Mutating a minibinder against Dichelobacter nodosus virulence-associated protein A'

The starting design is a 68-residue, three-helix minibinder that lays its second helix against virulence-associated protein A' of Dichelobacter nodosus. The target sequence may represent just one domain. All structures here are models, and every effect on binding is predicted from them rather than measured.

Target: MAPQRMKNPPHPGLLIKSDLDGLGINITEAAKALDVTRAALSEIINGKRGISAKMAWKLSKAFTNSDPEFWLALQAKYDLSQVGEQCADKVRVLWQPSSLDNEGIEVNSSENKVK

Starting design: NFLRDYSDEEIEEIVRDFLEENIKNGMTISGSKLFVILYLWIKYGIEDEELAKKAWKKVAKEVKEELR

The binder's L34, F35, L38, W41 and I42 meet a largely nonpolar target surface that includes M6, P10, L15, F70 and L74. Binder K43 forms a salt bridge with target D67, the first helix reaches target N65, and the following loop lies against target G22. Each step mutates the best binder so far, the parent, and is ranked against it.

Step 1. F18H replaces a first-helix phenylalanine that rests against target N65. The variant ranks far better and becomes the parent. H18 makes no steady target contact, so the contacts do not explain the gain. A smaller, more polar ring may simply suit this edge of the interface.

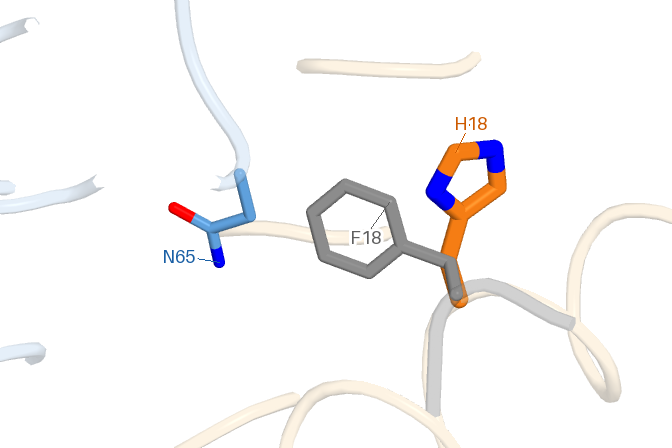
F18H near target N65, with the old side chain in gray, the new one in orange and the target in blue. Throughout, dashed lines are the polar contacts of just the one model drawn; the text goes by what most predictions agree on, which may be fewer bonds.

Step 2. L34K, F35M, L38Y and Y39H change the second helix. On the target, L34 covers L14, L15 and S18; F35 meets N65 and F70; L38 touches M6, P10, L15 and L74; and Y39 leans on F70. The combination ranks far worse. K34 only grazes the target and Y38 loses target M6 and L74, probably costing more than M35 and H39 add.

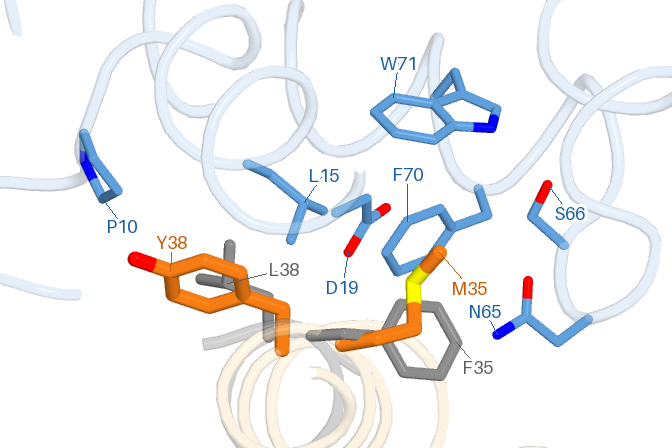
F35M and L38Y with target P10, L15, N65, F70 and W71.

Step 3. M27Q alters a loop residue lying on target D19, G22 and L23, while F35P removes the ring beside target N65 and F70. This pair ranks far worse, and the model cannot place the binder reliably. Proline lacks the backbone NH that a helix uses for hydrogen bonding, making it a plausible cause, though glutamine may contribute.

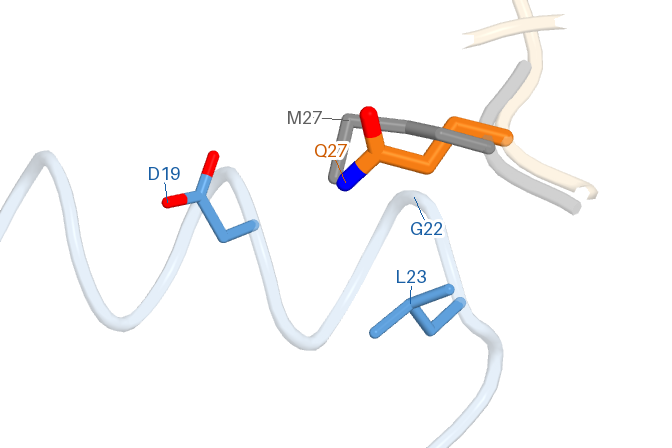
M27Q beside target D19, G22 and L23.

Step 4. S32A, F35H, Y39F and W41Y all fall in the second helix. S32 has no steady partner, F35 and Y39 share target F70, and W41 spans target M6, P9, L74 and K77. The result ranks worse. H35 gains hydrogen bonds to target D19 and the N65 backbone, F39 keeps F70, and Y41 lets go of P9 and L74. Added hydrogen bonds evidently do not guarantee a better design.

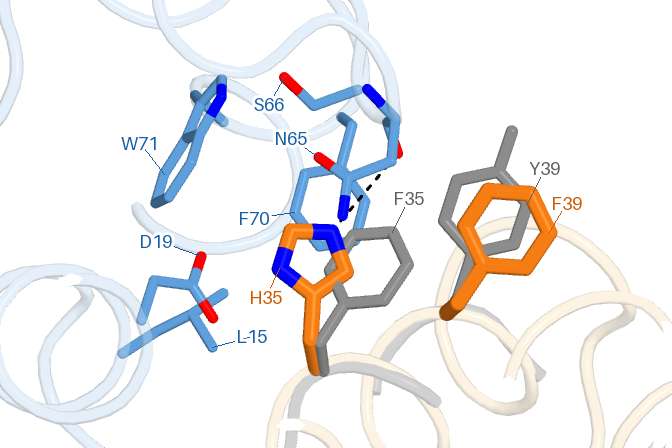
F35H and Y39F among target L15, D19, N65 and F70.

Step 5. T28N changes a loop residue whose backbone bonds to target G22. With it come F35L and Y39M, both beside target F70, and L38E, in the nonpolar patch around target P10 and L15. The variant ranks far worse. The backbone bond survives and both F70 contacts remain, but E38 keeps only target L74. Placing a charge among nonpolar groups is the likeliest cost.

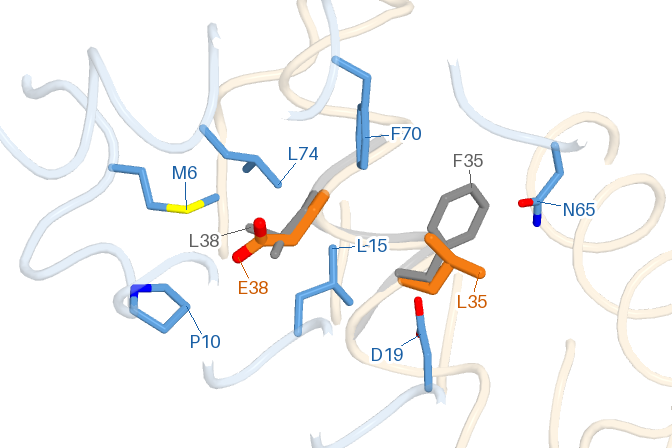
L38E and F35L facing target M6, P10, L15, F70 and L74.

Step 6. W41Y shrinks the ring over target M6, P9, L74 and K77, and K57D reverses a third-helix charge with no steady target contact. The ranking is about level, and the parent stays. Y41 holds only target M6 and K77, which suggests that tryptophan's extra reach is dispensable.

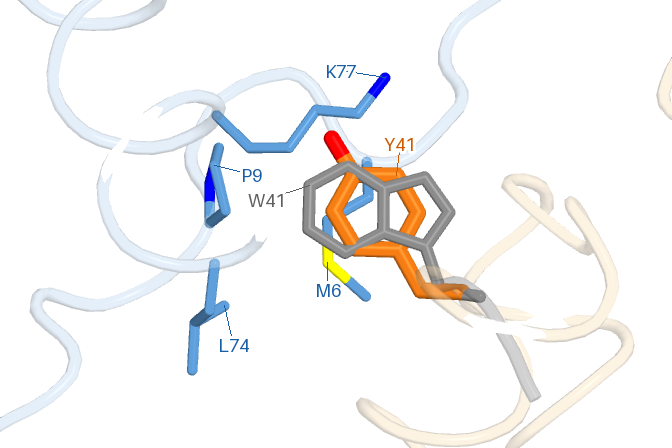
W41Y with target M6, P9, L74 and K77.

Step 7. N22W replaces a first-helix residue that hydrogen-bonds to target N65, and F35Y adds a hydroxyl to the ring on target N65 and F70. W56Y and V63I change residues without steady target partners. Together they rank far worse. W22 trades its hydrogen bond for packing and Y35 bonds to target D19, while binder M27 loses its hold on the target. The added bulk may displace that loop.

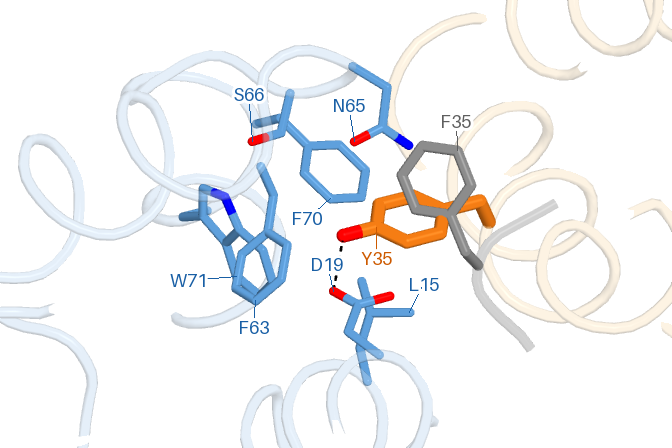
F35Y among target L15, D19, N65 and F70.

Step 8. L3D puts a charge near the binder's N-terminus, where leucine has no steady target contact. The variant ranks about the same and is not kept. D3 finds no partner either, which probably explains the indifference.

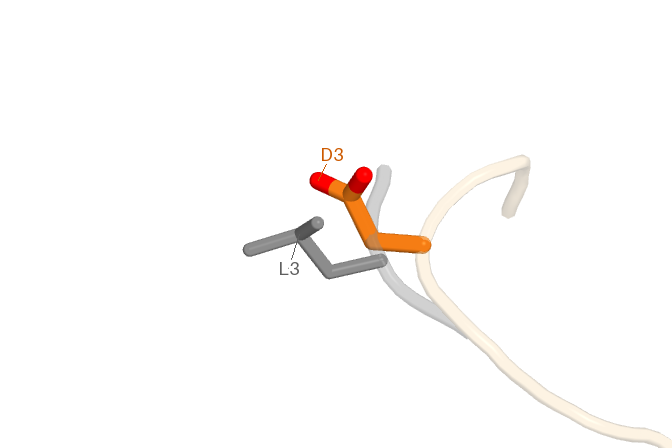
L3D, with no target residue close enough to draw.

Step 9. N22L removes the side chain that bonds to target N65. F35N and Y39H replace the rings on target F70, and W41Y again changes the residue over target M6 and K77. This set ranks better, and all four mutations pass into the parent. N35 lies against target L15 and hydrogen-bonds to D19, and Y41 holds M6, P9 and K77. L22 and H39 merely brush their old partners. A compact amide may suit the acidic D19, but H35 and Y35 also bonded to it in variants that ranked worse, and no single mutation can take the credit.

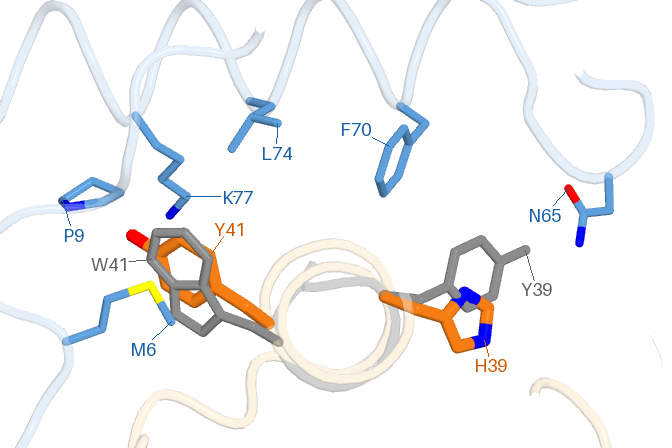
W41Y and Y39H with target M6, P9, N65, F70 and K77.

Step 10. E21R reverses a first-helix charge resting on target N65. E47G strips a loop side chain from target R5, at a residue whose backbone bonds to target M6. The pair ranks better and becomes the parent. R21 scarcely reaches N65, G47 now pairs backbone to backbone with target Q4, and binder D5 picks up target M1 and A2. Glycine's flexibility may let the target's N-terminal tail settle along the binder, although the two mutations are not separated.

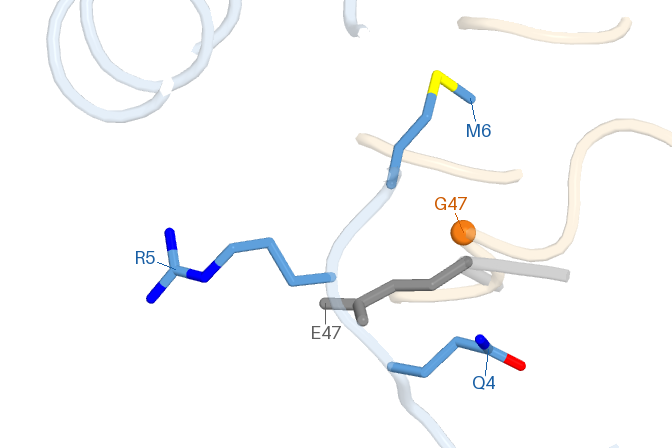
E47G alongside target Q4, R5 and M6.

Step 11. D5N, Y6H, I11V and I46M surround that tail. D5 touches target M1 and bonds to the A2 backbone, Y6 pairs with the M1 backbone, I11 grazes M1, and I46 grazes M1 and Q4. The variant ranks far worse, with no trustworthy binding arrangement. These modest changes may together disturb the tail's resting place, but there are no dependable contacts to check.

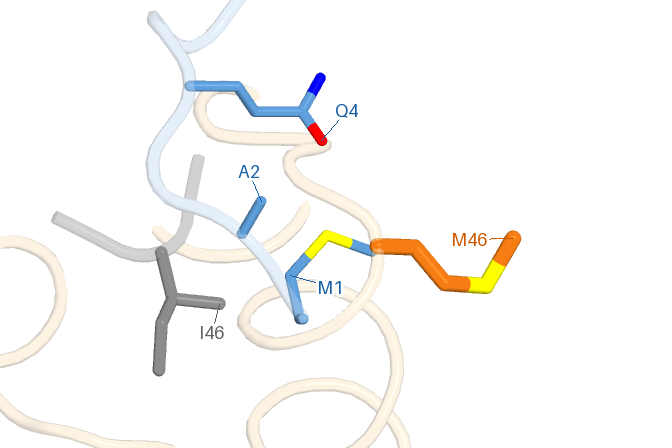
I46M laid onto the parent's pose, near target M1, A2 and Q4.

Step 12. D5W and I11W put large rings at positions near target M1. L34N and L38Y replace the leucines that share target L15. The outcome ranks worse. W11 settles on target M1 and N34 hydrogen-bonds to target S18, but both central positions lose L15, and binder K43 loses its salt bridge. The new contacts seem a poor trade for the nonpolar packing.

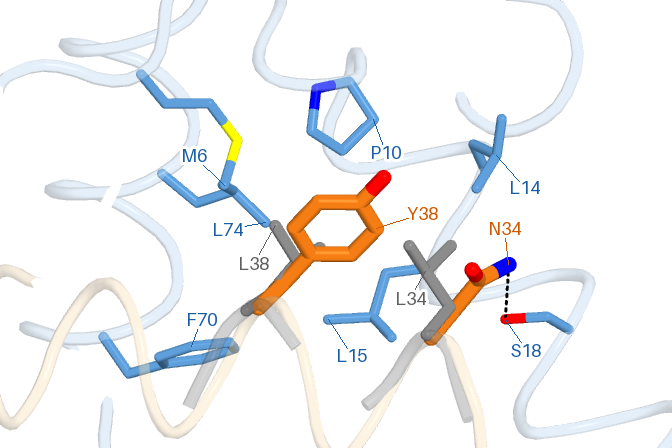
L38Y and L34N with target M6, P10, L14, L15 and S18.

Step 13. L38Y now comes alone, replacing the leucine on target M6, P10, L15 and L74. It ranks far worse. Y38 keeps those partners and even bonds to the target P10 backbone, yet binder D5, G45 and D48 lose contacts with the tail. This isolates a preference for leucine over tyrosine, perhaps because the longer ring pushes the neighboring tail out of position.

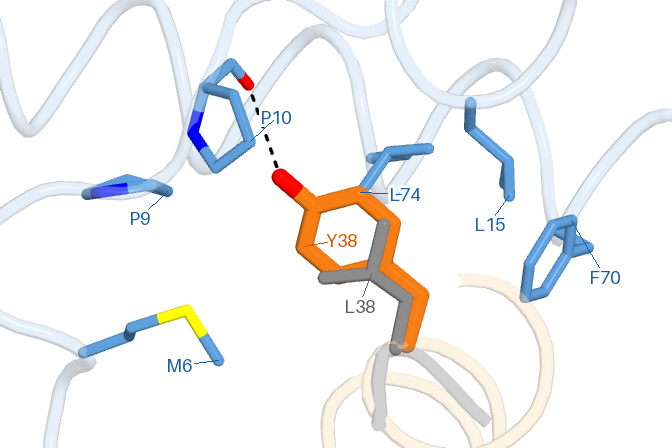
L38Y among target M6, P9, P10, L15, F70 and L74.

Step 14. H18F restores the original ring at a position now without steady target contact. N25L and G31Q change residues that skim target L23 and target S18 and G22, respectively, while I42N makes the residue on target F70, A73 and L74 polar. The variant ranks far worse and cannot be placed with confidence. Undoing step 1, crowding position 31 and losing isoleucine's packing could each contribute.

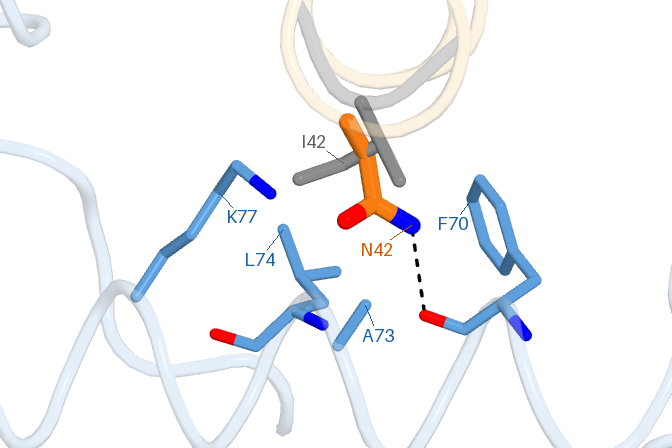
I42N facing target F70, A73, L74 and K77.

Step 15. G26A adds a methyl group to a loop glycine in faint contact with target G22 and L23. Even this small change ranks far worse, leaving the binder's position uncertain. The turn may need a backbone shape that glycine adopts easily, or it may have no room for a side chain.

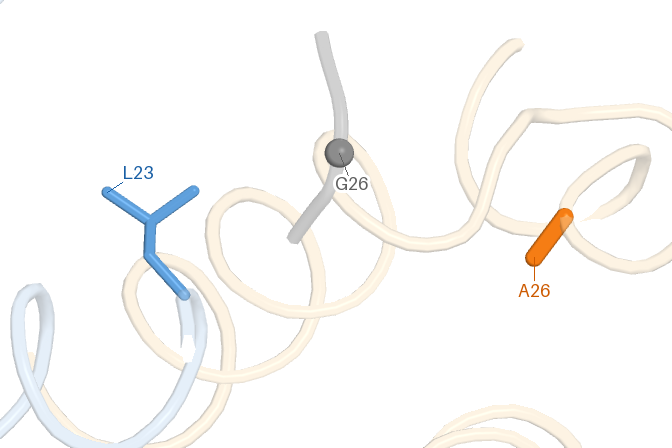
G26A laid onto the parent's pose, beside target L23.

Step 16. N25R lengthens a first-helix residue that skims target L23, and L51G removes a third-helix side chain lying on target M1. The pair ranks far worse. R25 hydrogen-bonds to target T64 and N65, but G51 has no steady partner and binder D5 loses the tail. Glycine probably both weakens the helix and removes support for M1.

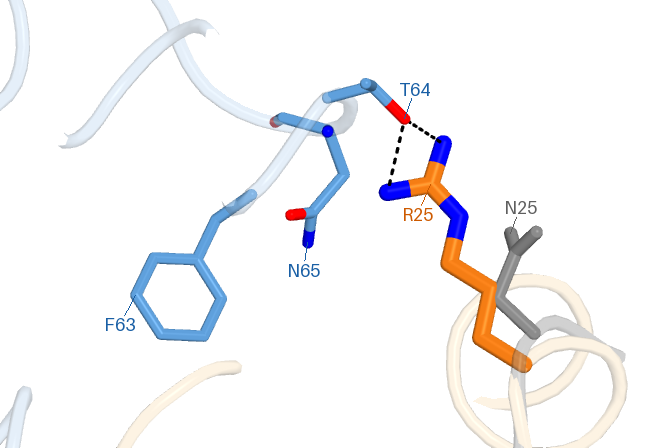
N25R near target F63, T64 and N65.

Step 17. S7T, D48E and L51Y alter residues around target M1, which S7 touches only lightly. M27I branches the side chain on target D19, G22 and L23. The variant ranks worse. I27 keeps its partners, whereas T7 loses M1, Y51 hardly reaches it, E48 shifts to target Q4, and binder Y6 loses its backbone bond. A looser hold on the tail is the likely reason.

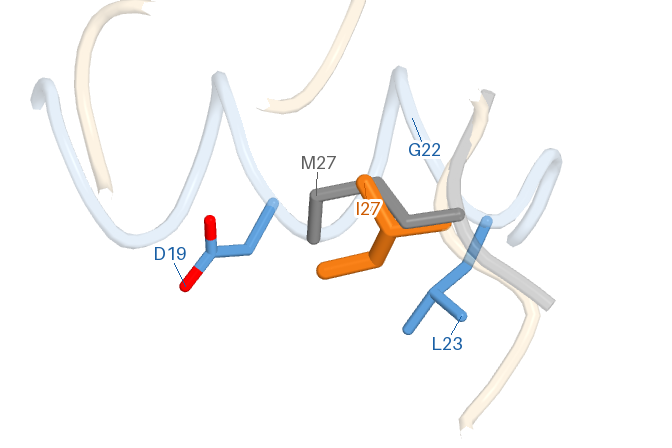
M27I against target D19, G22 and L23.

Step 18. L34Q makes the residue on target L14, L15 and S18 polar, and G47V adds a branched side chain where the backbone pairs with target Q4. The two rank far worse. Q34 retains only L14. V47 leans on target Q4 and R5 without the backbone bond, and binder D5 releases the tail. Either loss could account for the drop.

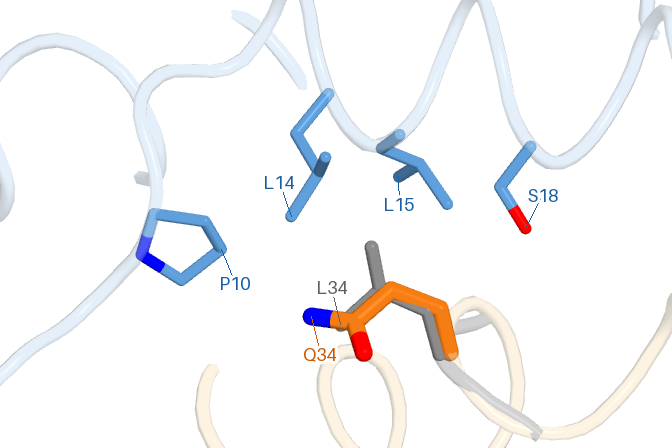
L34Q with target P10, L14, L15 and S18.

Step 19. L3M changes a residue that now rests on target P3. Y41H shortens the side chain that touches target R5, M6 and K77 and bonds to the M6 backbone. This variant ranks far worse. M3 reaches target A2 and P3, and H41 keeps its neighbors but loses the hydrogen bond. Binder D5, Y6 and D48 also shed tail contacts, suggesting that tyrosine's hydroxyl may help position the tail.

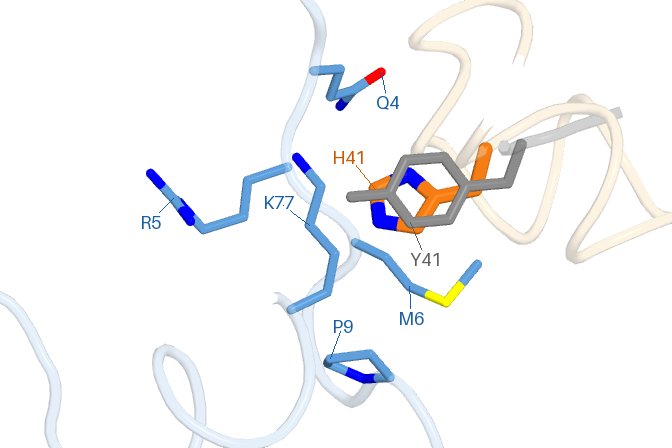
Y41H with target Q4, R5, M6, P9 and K77.

The best design is the parent from step 10, carrying F18H, E21R, N22L, F35N, Y39H, W41Y and E47G. It ranks far better than the start, and its interface is predicted with confidence.

Final design: NFLRDYSDEEIEEIVRDHLERLIKNGMTISGSKLNVILHLYIKYGIGDEELAKKAWKKVAKEVKEELR

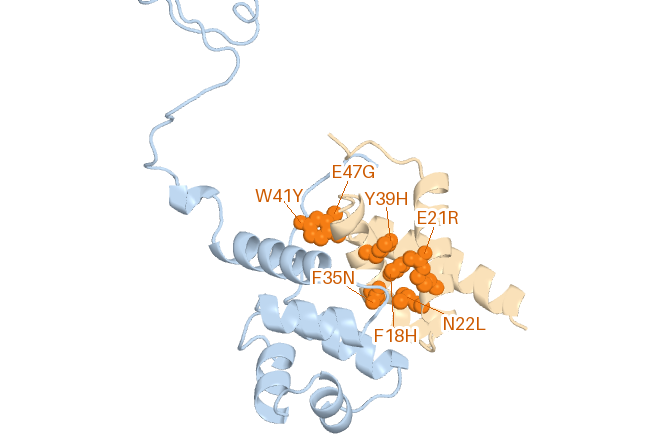
The final complex, with the target pale blue, the binder pale orange and side chains that differ from the start as orange spheres.

The predictions favor a binder with aliphatic side chains at the center: L34 on target L14 and L15, L38 among target M6, P10, L15 and L74, and I42 on target F70, A73 and L74. Tyrosine at 38 fares badly on its own, and every variant with a polar replacement at these positions ranks worse, though always alongside other mutations.

Around that center, the favored design has histidine rather than phenylalanine at 18, a small amide at 35 for target D19, tyrosine at 41 for the target M6 backbone, and lysine at 43 for target D67. Its first loop needs G26 in preference to alanine, and sets M27 and the T28 backbone against target G22. The target's tail is held by the backbones of binder Y6, G45 and G47, with help from L3, D5, D48 and L51. The predictions argue against proline or glycine substitutions in the helices, extra bulk at the center, and new hydrogen bonds gained at the expense of nonpolar packing or the hold on that tail.